# Editing a nanobody against an Alistipes protein

The target is an immunoglobulin domain-containing protein from Alistipes sp.

Target sequence, possibly a single domain: MKKFYAFVLAIGFLTIGALEANGSATVGSPSPPEFVRKPTNLTVKEGQKAVWTFEISGNPVPSVSVLKNGDPIDISDRFELLYKYPLVTFRIIVVYPEDEGDYTFVLTNAAGTASQTVKLTVEKL

Starting nanobody, numbered sequentially along the chain: QVKLQESGGGLVQPGESLTLSCAVSVRGFEDYELGWYRQAPGKQREMVASISTDGSTKYLDSVKGRFTVSRDNTKNTVKLQMNSLKPEDTAIYYCNAFYFSEDETSDYWGQGTQVTVSS

Predicted structure:
Amino acid sequence: MKKFYAFVLAIGFLTIGALEANGSATVGSPSPPEFVRKPTNLTVKEGQKAVWTFEISGNPVPSVSVLKNGDPIDISDRFELLYKYPLVTFRIIVVYPEDEGDYTFVLTNAAGTASQTVKLTVEKL
Amino acid sequence: QVKLQESGGGLVQPGESLTLSCAVSVRGFEDYELGWYRQAPGKQREMVASISTDGSTKYLDSVKGRFTVSRDNTKNTVKLQMNSLKPEDTAIYYCNAFYFSEDETSDYWGQGTQVTVSS
Repeated sequence: MKKFYAFVLAIGFLTIGALEANGSATVGSPSPPEFVRKPTNLTVKEGQKAVWTFEISGNPVPSVSVLKNGDPIDISDRFELLYKYPLVTFRIIVVYPEDEGDYTFVLTNAAGTASQTVKLTVEKL
Repeated sequence: QVKLQESGGGLVQPGESLTLSCAVSVRGFEDYELGWYRQAPGKQREMVASISTDGSTKYLDSVKGRFTVSRDNTKNTVKLQMNSLKPEDTAIYYCNAFYFSEDETSDYWGQGTQVTVSS
């Protein structure tokens, strides 16, 4: 399977698909990930939920990962990532004061990477 | 104007059962994810059970097989059947009603009901 390179037009030839196509998941011309509708900063009270819903694009369909203050988050606990292309929902099902910080959503596919950072502010009870 | 009212808490012996109920005064109740959370003294709040709009359920591992969440969209209620209660289930139990869409998020909580399982 060959990886697309960033540019698809060159001297006398056009890069199509994944340039010899990288499998059944790729349809049409590659495109880097983009945030079509961006997440925004939140302020929530301790003990409530925090929810970000945003819309993305990209070909192949991007993968999504989440960082807190630059570090990966364990999605298996209080943090849920619900991803049904093109919609992404990330939520904290019950917010603690230590959840305050910067959350970075990173989109990645064979054509590139994009990211957005939002702040969660937690009001202590 | 949205109210969540829990009921059914109390003091029980280990191994006994309780049914918690929550009445939710909201339009479009059927579009809400509903859940039960609990908080014991000195502990952080944790999700116990949830039930989605399509009836799918999730449970805290320590309550699986003992607790059952259900919803009645005609009465706007969510219930938690708690069987085989243990002292570690002692906590204040909170009802939660949650809605989100591309345009809005609503997150409503009840005042809580005490469940005490004697040690």

All structures and outcomes here come from a prediction model rather than measurement, and real binding may differ.

## 1. Variant F98L

Q: Is the F98L variant predicted to be a stronger or weaker binder than the parent sequence, our starting nanobody?

A: Weaker. In the binder's CDR3 loop, F98 rests against target K49 and V51. The smaller leucine reaches the same residues, so the contacts do not explain the loss. The parent sequence stays until a variant beats it.

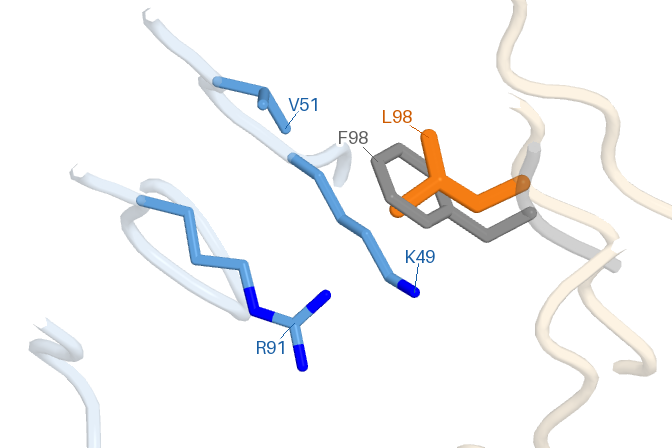
F98L beside target K49, V51 and R91, with the old side chain gray, the new one orange and target residues blue. Throughout, dashed lines are the polar contacts of just the one model drawn; some don't hold up in repeat predictions, and the text doesn't count them.

## 2. Variant N96D+F98D

Q: Is N96D+F98D predicted to be deleterious to binding?

A: Yes, severely. In the parent's CDR3, N96 grazes target K49, while F98 covers target K49 and V51. The variant cannot be placed reliably. Neighbouring carboxylates may be costly to bury, even near a lysine, but neither edit is isolated.

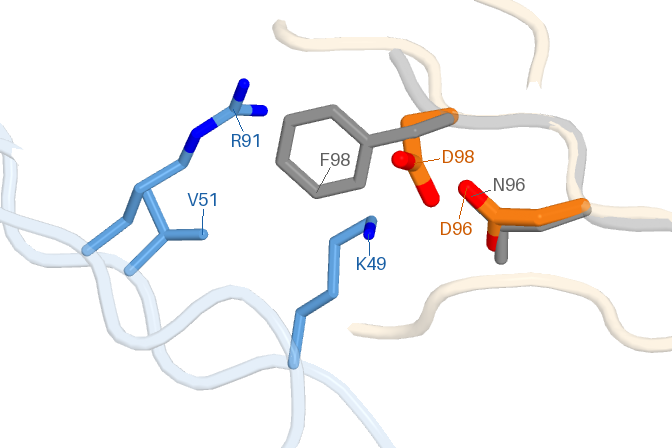
N96D+F98D overlaid on the parent's pose, with target K49, V51 and R91.

## 3. Variant F98Y+D107Q

Q: Is F98Y+D107Q likely to strengthen binding?

A: No, it is predicted to weaken it greatly. Tyrosine adds a hydroxyl to the ring lying against target K49 and V51. Glutamine removes the charge of CDR3 residue D107, which touches target K49 and hydrogen-bonds to its backbone. No dependable pose emerges, and either edit could be responsible.

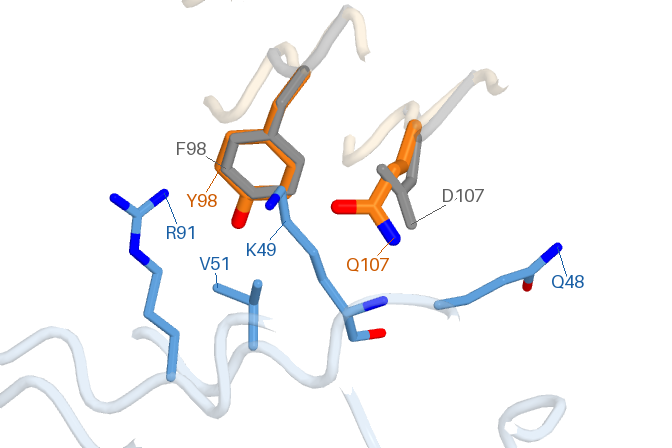
F98Y+D107Q overlaid on the parent's pose, with target Q48, K49, V51 and R91.

## 4. Variant F100S

Q: Does F100S weaken predicted binding?

A: No, it strengthens it. In CDR3, F100 leans on target T89, whereas serine only brushes target V51 and T53. Meanwhile, binder D103 gains a salt bridge with target R37. Removing the bulky ring may let the loop settle into that pairing. F100S joins the parent sequence.

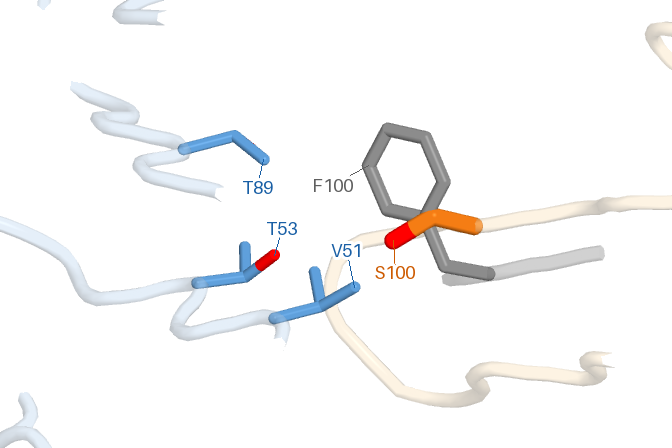
F100S with target V51, T53 and T89.

## 5. Variant F98E

Q: Would swapping the parent sequence for the F98E variant improve our hit?

A: No, a large setback is predicted. Binder F98 now lies against target K49, V51 and R91. Glutamate forms salt bridges with both basic residues, but binder E33 loses its own bridge to R91. Binder Y37 trades its hydrogen bond to target K49 for one to the target's I93 backbone, and binder Q44 loses its bond to target E98. The new charge seems to compete with existing partners.

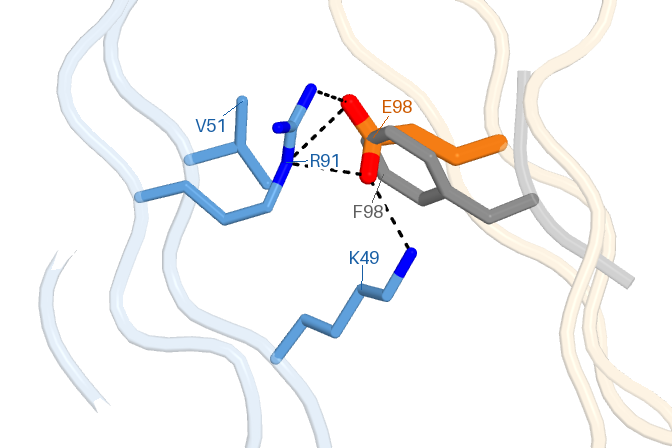
F98E with target K49, V51 and R91.

## 6. Variant T105K+D107S

Q: Is the T105K+D107S variant expected to bind more strongly or more weakly than the parent sequence?

A: Far more weakly. In the parent's CDR3, T105 touches target V51 and D107 bonds to the backbone of target K49. The variant has no trustworthy pose. Adding a positive charge and removing a negative one near that lysine is plausibly unfavorable, though the effects cannot be separated.

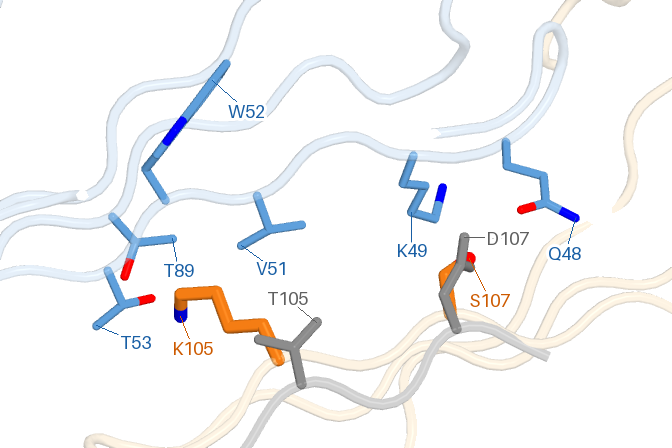
T105K+D107S overlaid on the parent's pose, with target residues including K49, V51 and T53.

## 7. Variant T105L

Q: Is T105L deleterious to modelled binding?

A: Yes, deleterious. Both threonine and leucine meet target V51, but in the variant binder F98 loses contact with target R91. The larger side chain may disturb nearby CDR3 packing, outweighing any benefit from its greater hydrophobicity.

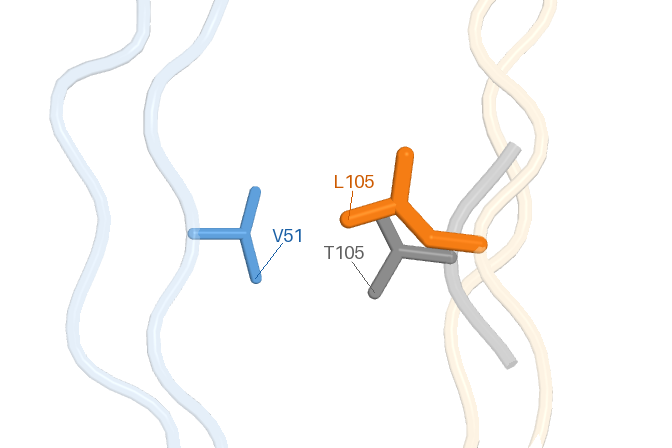
T105L with target V51.

## 8. Variant N96A+D107S

Q: Is N96A+D107S likely to strengthen binding?

A: No, much weaker binding is expected. Both edits shorten CDR3 side chains beside target K49, which N96 skims and D107 holds by its backbone. The model finds no convincing arrangement. Every variant replacing D107 fares badly, suggesting that the aspartate matters, although each carries a second edit.

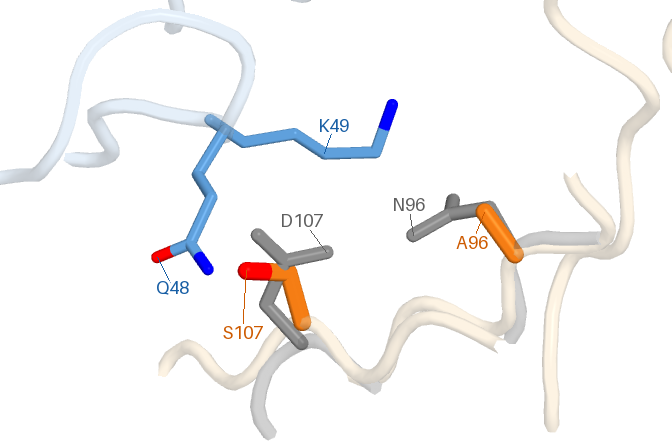
N96A+D107S overlaid on the parent's pose, with target Q48 and K49.

## 9. Variant E33W

Q: Does E33W weaken computed binding?

A: Yes, greatly. In CDR1, E33 forms a salt bridge with target R91, which tryptophan cannot replace. The ring instead meets target L82 and Y83, and the pose shifts. Binder Y37 exchanges its contacts with target K49 and V94 for target E80 and R91, while binder Q44 loses its bond to target E98. The original bridge probably helps position the nanobody.

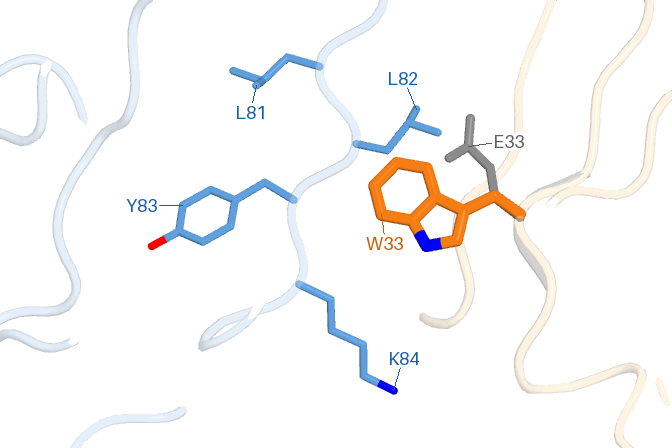
E33W with target L81, L82, Y83 and K84, the parent overlaid on the new pose.

## 10. Variant N96E+F98W

Q: Would replacing the parent sequence with N96E+F98W improve our hit?

A: No, the model predicts a major setback. These CDR3 positions sit by target K49 in the parent, but the variant docks differently. Binder W98 lies against target L82, T89 and R91. Binder E96 pairs with R91 but also approaches the like-charged target E80. Added bulk, added charge or both may disfavor the original fit.

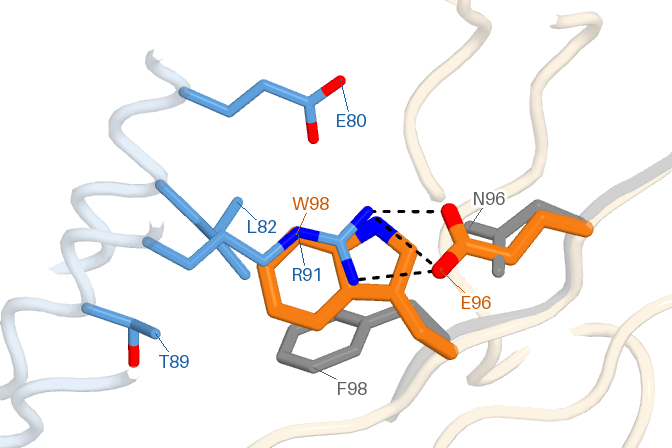
N96E+F98W with target E80, L82, T89 and R91, the parent overlaid on the new pose.

## 11. Variant E33D+F98D

Q: Is E33D+F98D predicted to be a stronger or weaker binder than the parent sequence?

A: Much weaker. E33D shortens the CDR1 acid that reaches target R91, while F98D puts a charge where the ring covers target K49, V51 and R91. Without a reliable pose the cause is uncertain, but every variant with an acid at binder position 98 does poorly.

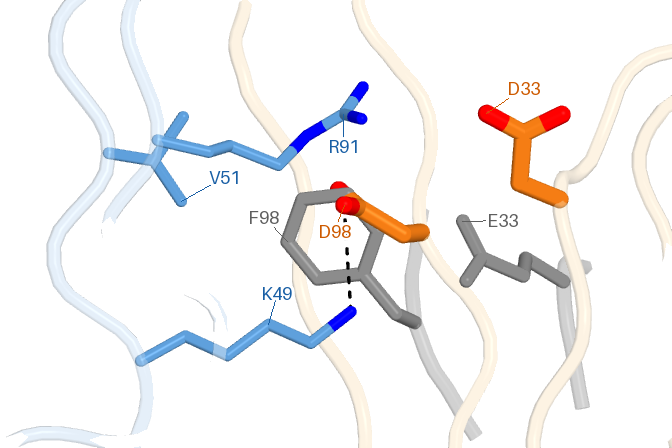
E33D+F98D with target K49, V51 and R91.

## 12. Variant S100W

Q: Is S100W expected to be deleterious to binding?

A: Yes, deleterious. The CDR3 serine makes only glancing contact with target V51 and T53. Tryptophan presses against target L82 and T89 and hydrogen-bonds to the latter, so lack of contact is no explanation. Since serine also beats phenylalanine, this loop may prefer a small residue here.

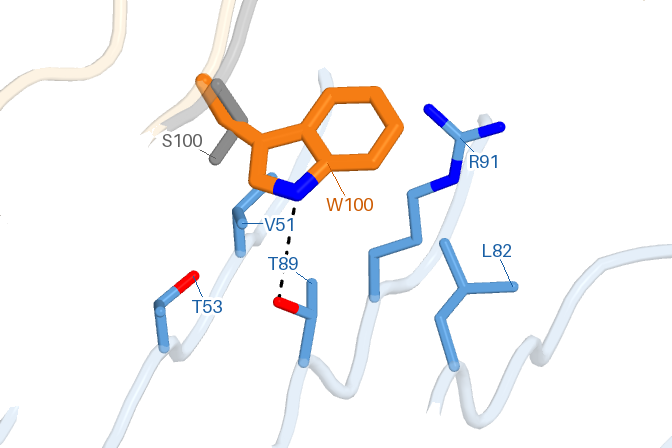
S100W with target V51, T53, L82, T89 and R91.

## 13. Variant F98L+S106N

Q: Is F98L+S106N likely to strengthen binding?

A: Yes, according to the prediction. Leucine keeps the ring's contacts with target K49, V51 and R91, and CDR3 position 106 has no lasting target contact before or after. Binder W109 gains contact with target K49, while binder Q44 loses its bond to target E98.

These changes do not clearly explain the gain. F98L alone hurts the starting nanobody, so the difference could lie in S106N or in the F100S background. Both new edits enter the parent sequence.

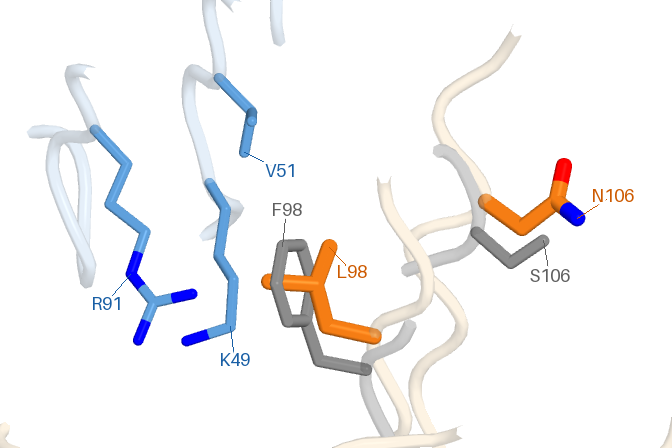
F98L+S106N with target K49, V51 and R91.

## 14. Variant S101D+E102P

Q: Does S101D+E102P weaken predicted binding?

A: No, it strengthens it. In CDR3, E102 touches target R37 and bonds to it through the binder's backbone, but sits near the negatively charged target E55. Proline gives up that bond and nestles against target R37, T53 and L87. Binder position 101 just brushes target T53 either way, while binder S100 gains a hydrogen bond to it.

Less repulsion and a stiffer loop may help, though neither edit is tested alone. Both are carried forward.

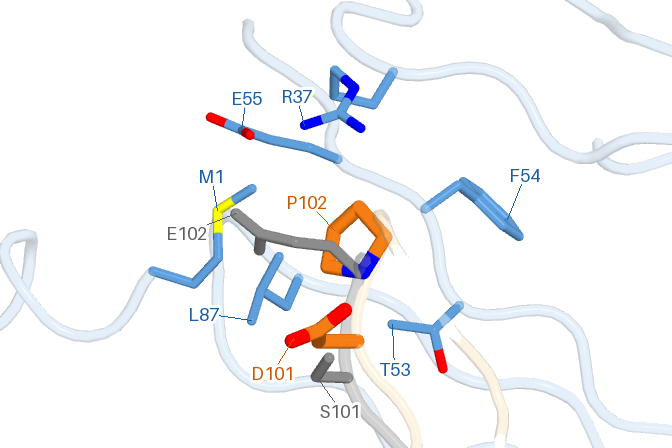
S101D+E102P with target residues including R37, T53, E55 and L87.

## 15. Variant K58S

Q: Would swapping the parent sequence for the K58S variant improve our hit?

A: No, a setback is predicted. In CDR2, K58 forms a salt bridge with target E80. Short, uncharged serine makes no consistent target contact, so the missing bridge probably explains the decline. K58 stays.

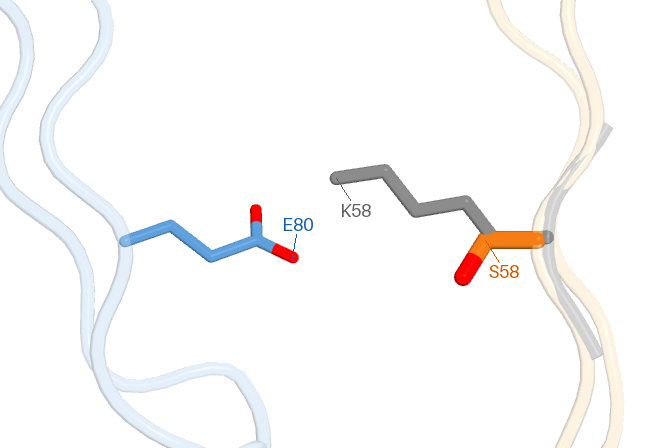
K58S with target E80.

## What the target wants

The best design carries F98L+F100S+S101D+E102P+S106N, all in CDR3. It is predicted to be far better than the starting nanobody, with a confidently modelled interface.

Final sequence: QVKLQESGGGLVQPGESLTLSCAVSVRGFEDYELGWYRQAPGKQREMVASISTDGSTKYLDSVKGRFTVSRDNTKNTVKLQMNSLKPEDTAIYYCNALYSDPDETNDYWGQGTQVTVSS

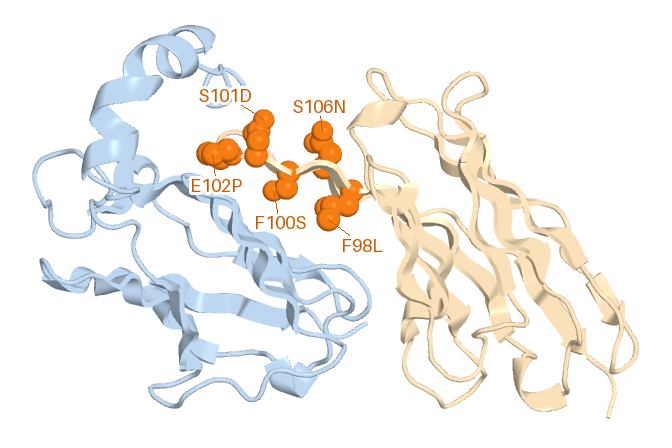
The final complex, with the target pale blue, the binder pale orange and side chains that differ from the start as orange spheres.

The predictions favor well-placed complementary charges: binder E33 with target R91, binder K58 with target E80, and binder D103 with target R37. They also support keeping binder D107 against the target's K49 backbone, although that evidence comes from paired edits.

In CDR3, they favor a hydrophobic residue at 98 over target K49, V51 and R91, with the choice between phenylalanine and leucine depending on context. A small polar residue at 100 suits target T53, and threonine at 105 suits target V51. Proline at 102, introduced alongside D101, fits against target R37, T53 and L87.

The binder's framework completes the modelled interface, though no variant tests it. Y37 meets target K49 and V94, Q44 meets target Y96, R45 meets target G47, V94 and Y96, M47 meets target I93, and W109 meets target Q48 and K49.

The predictions argue against acids at binder position 98, large aromatics at 100, longer side chains at 105, and removing the charges at 33 or 58. A new contact is worth judging by what it displaces as well as by what it adds.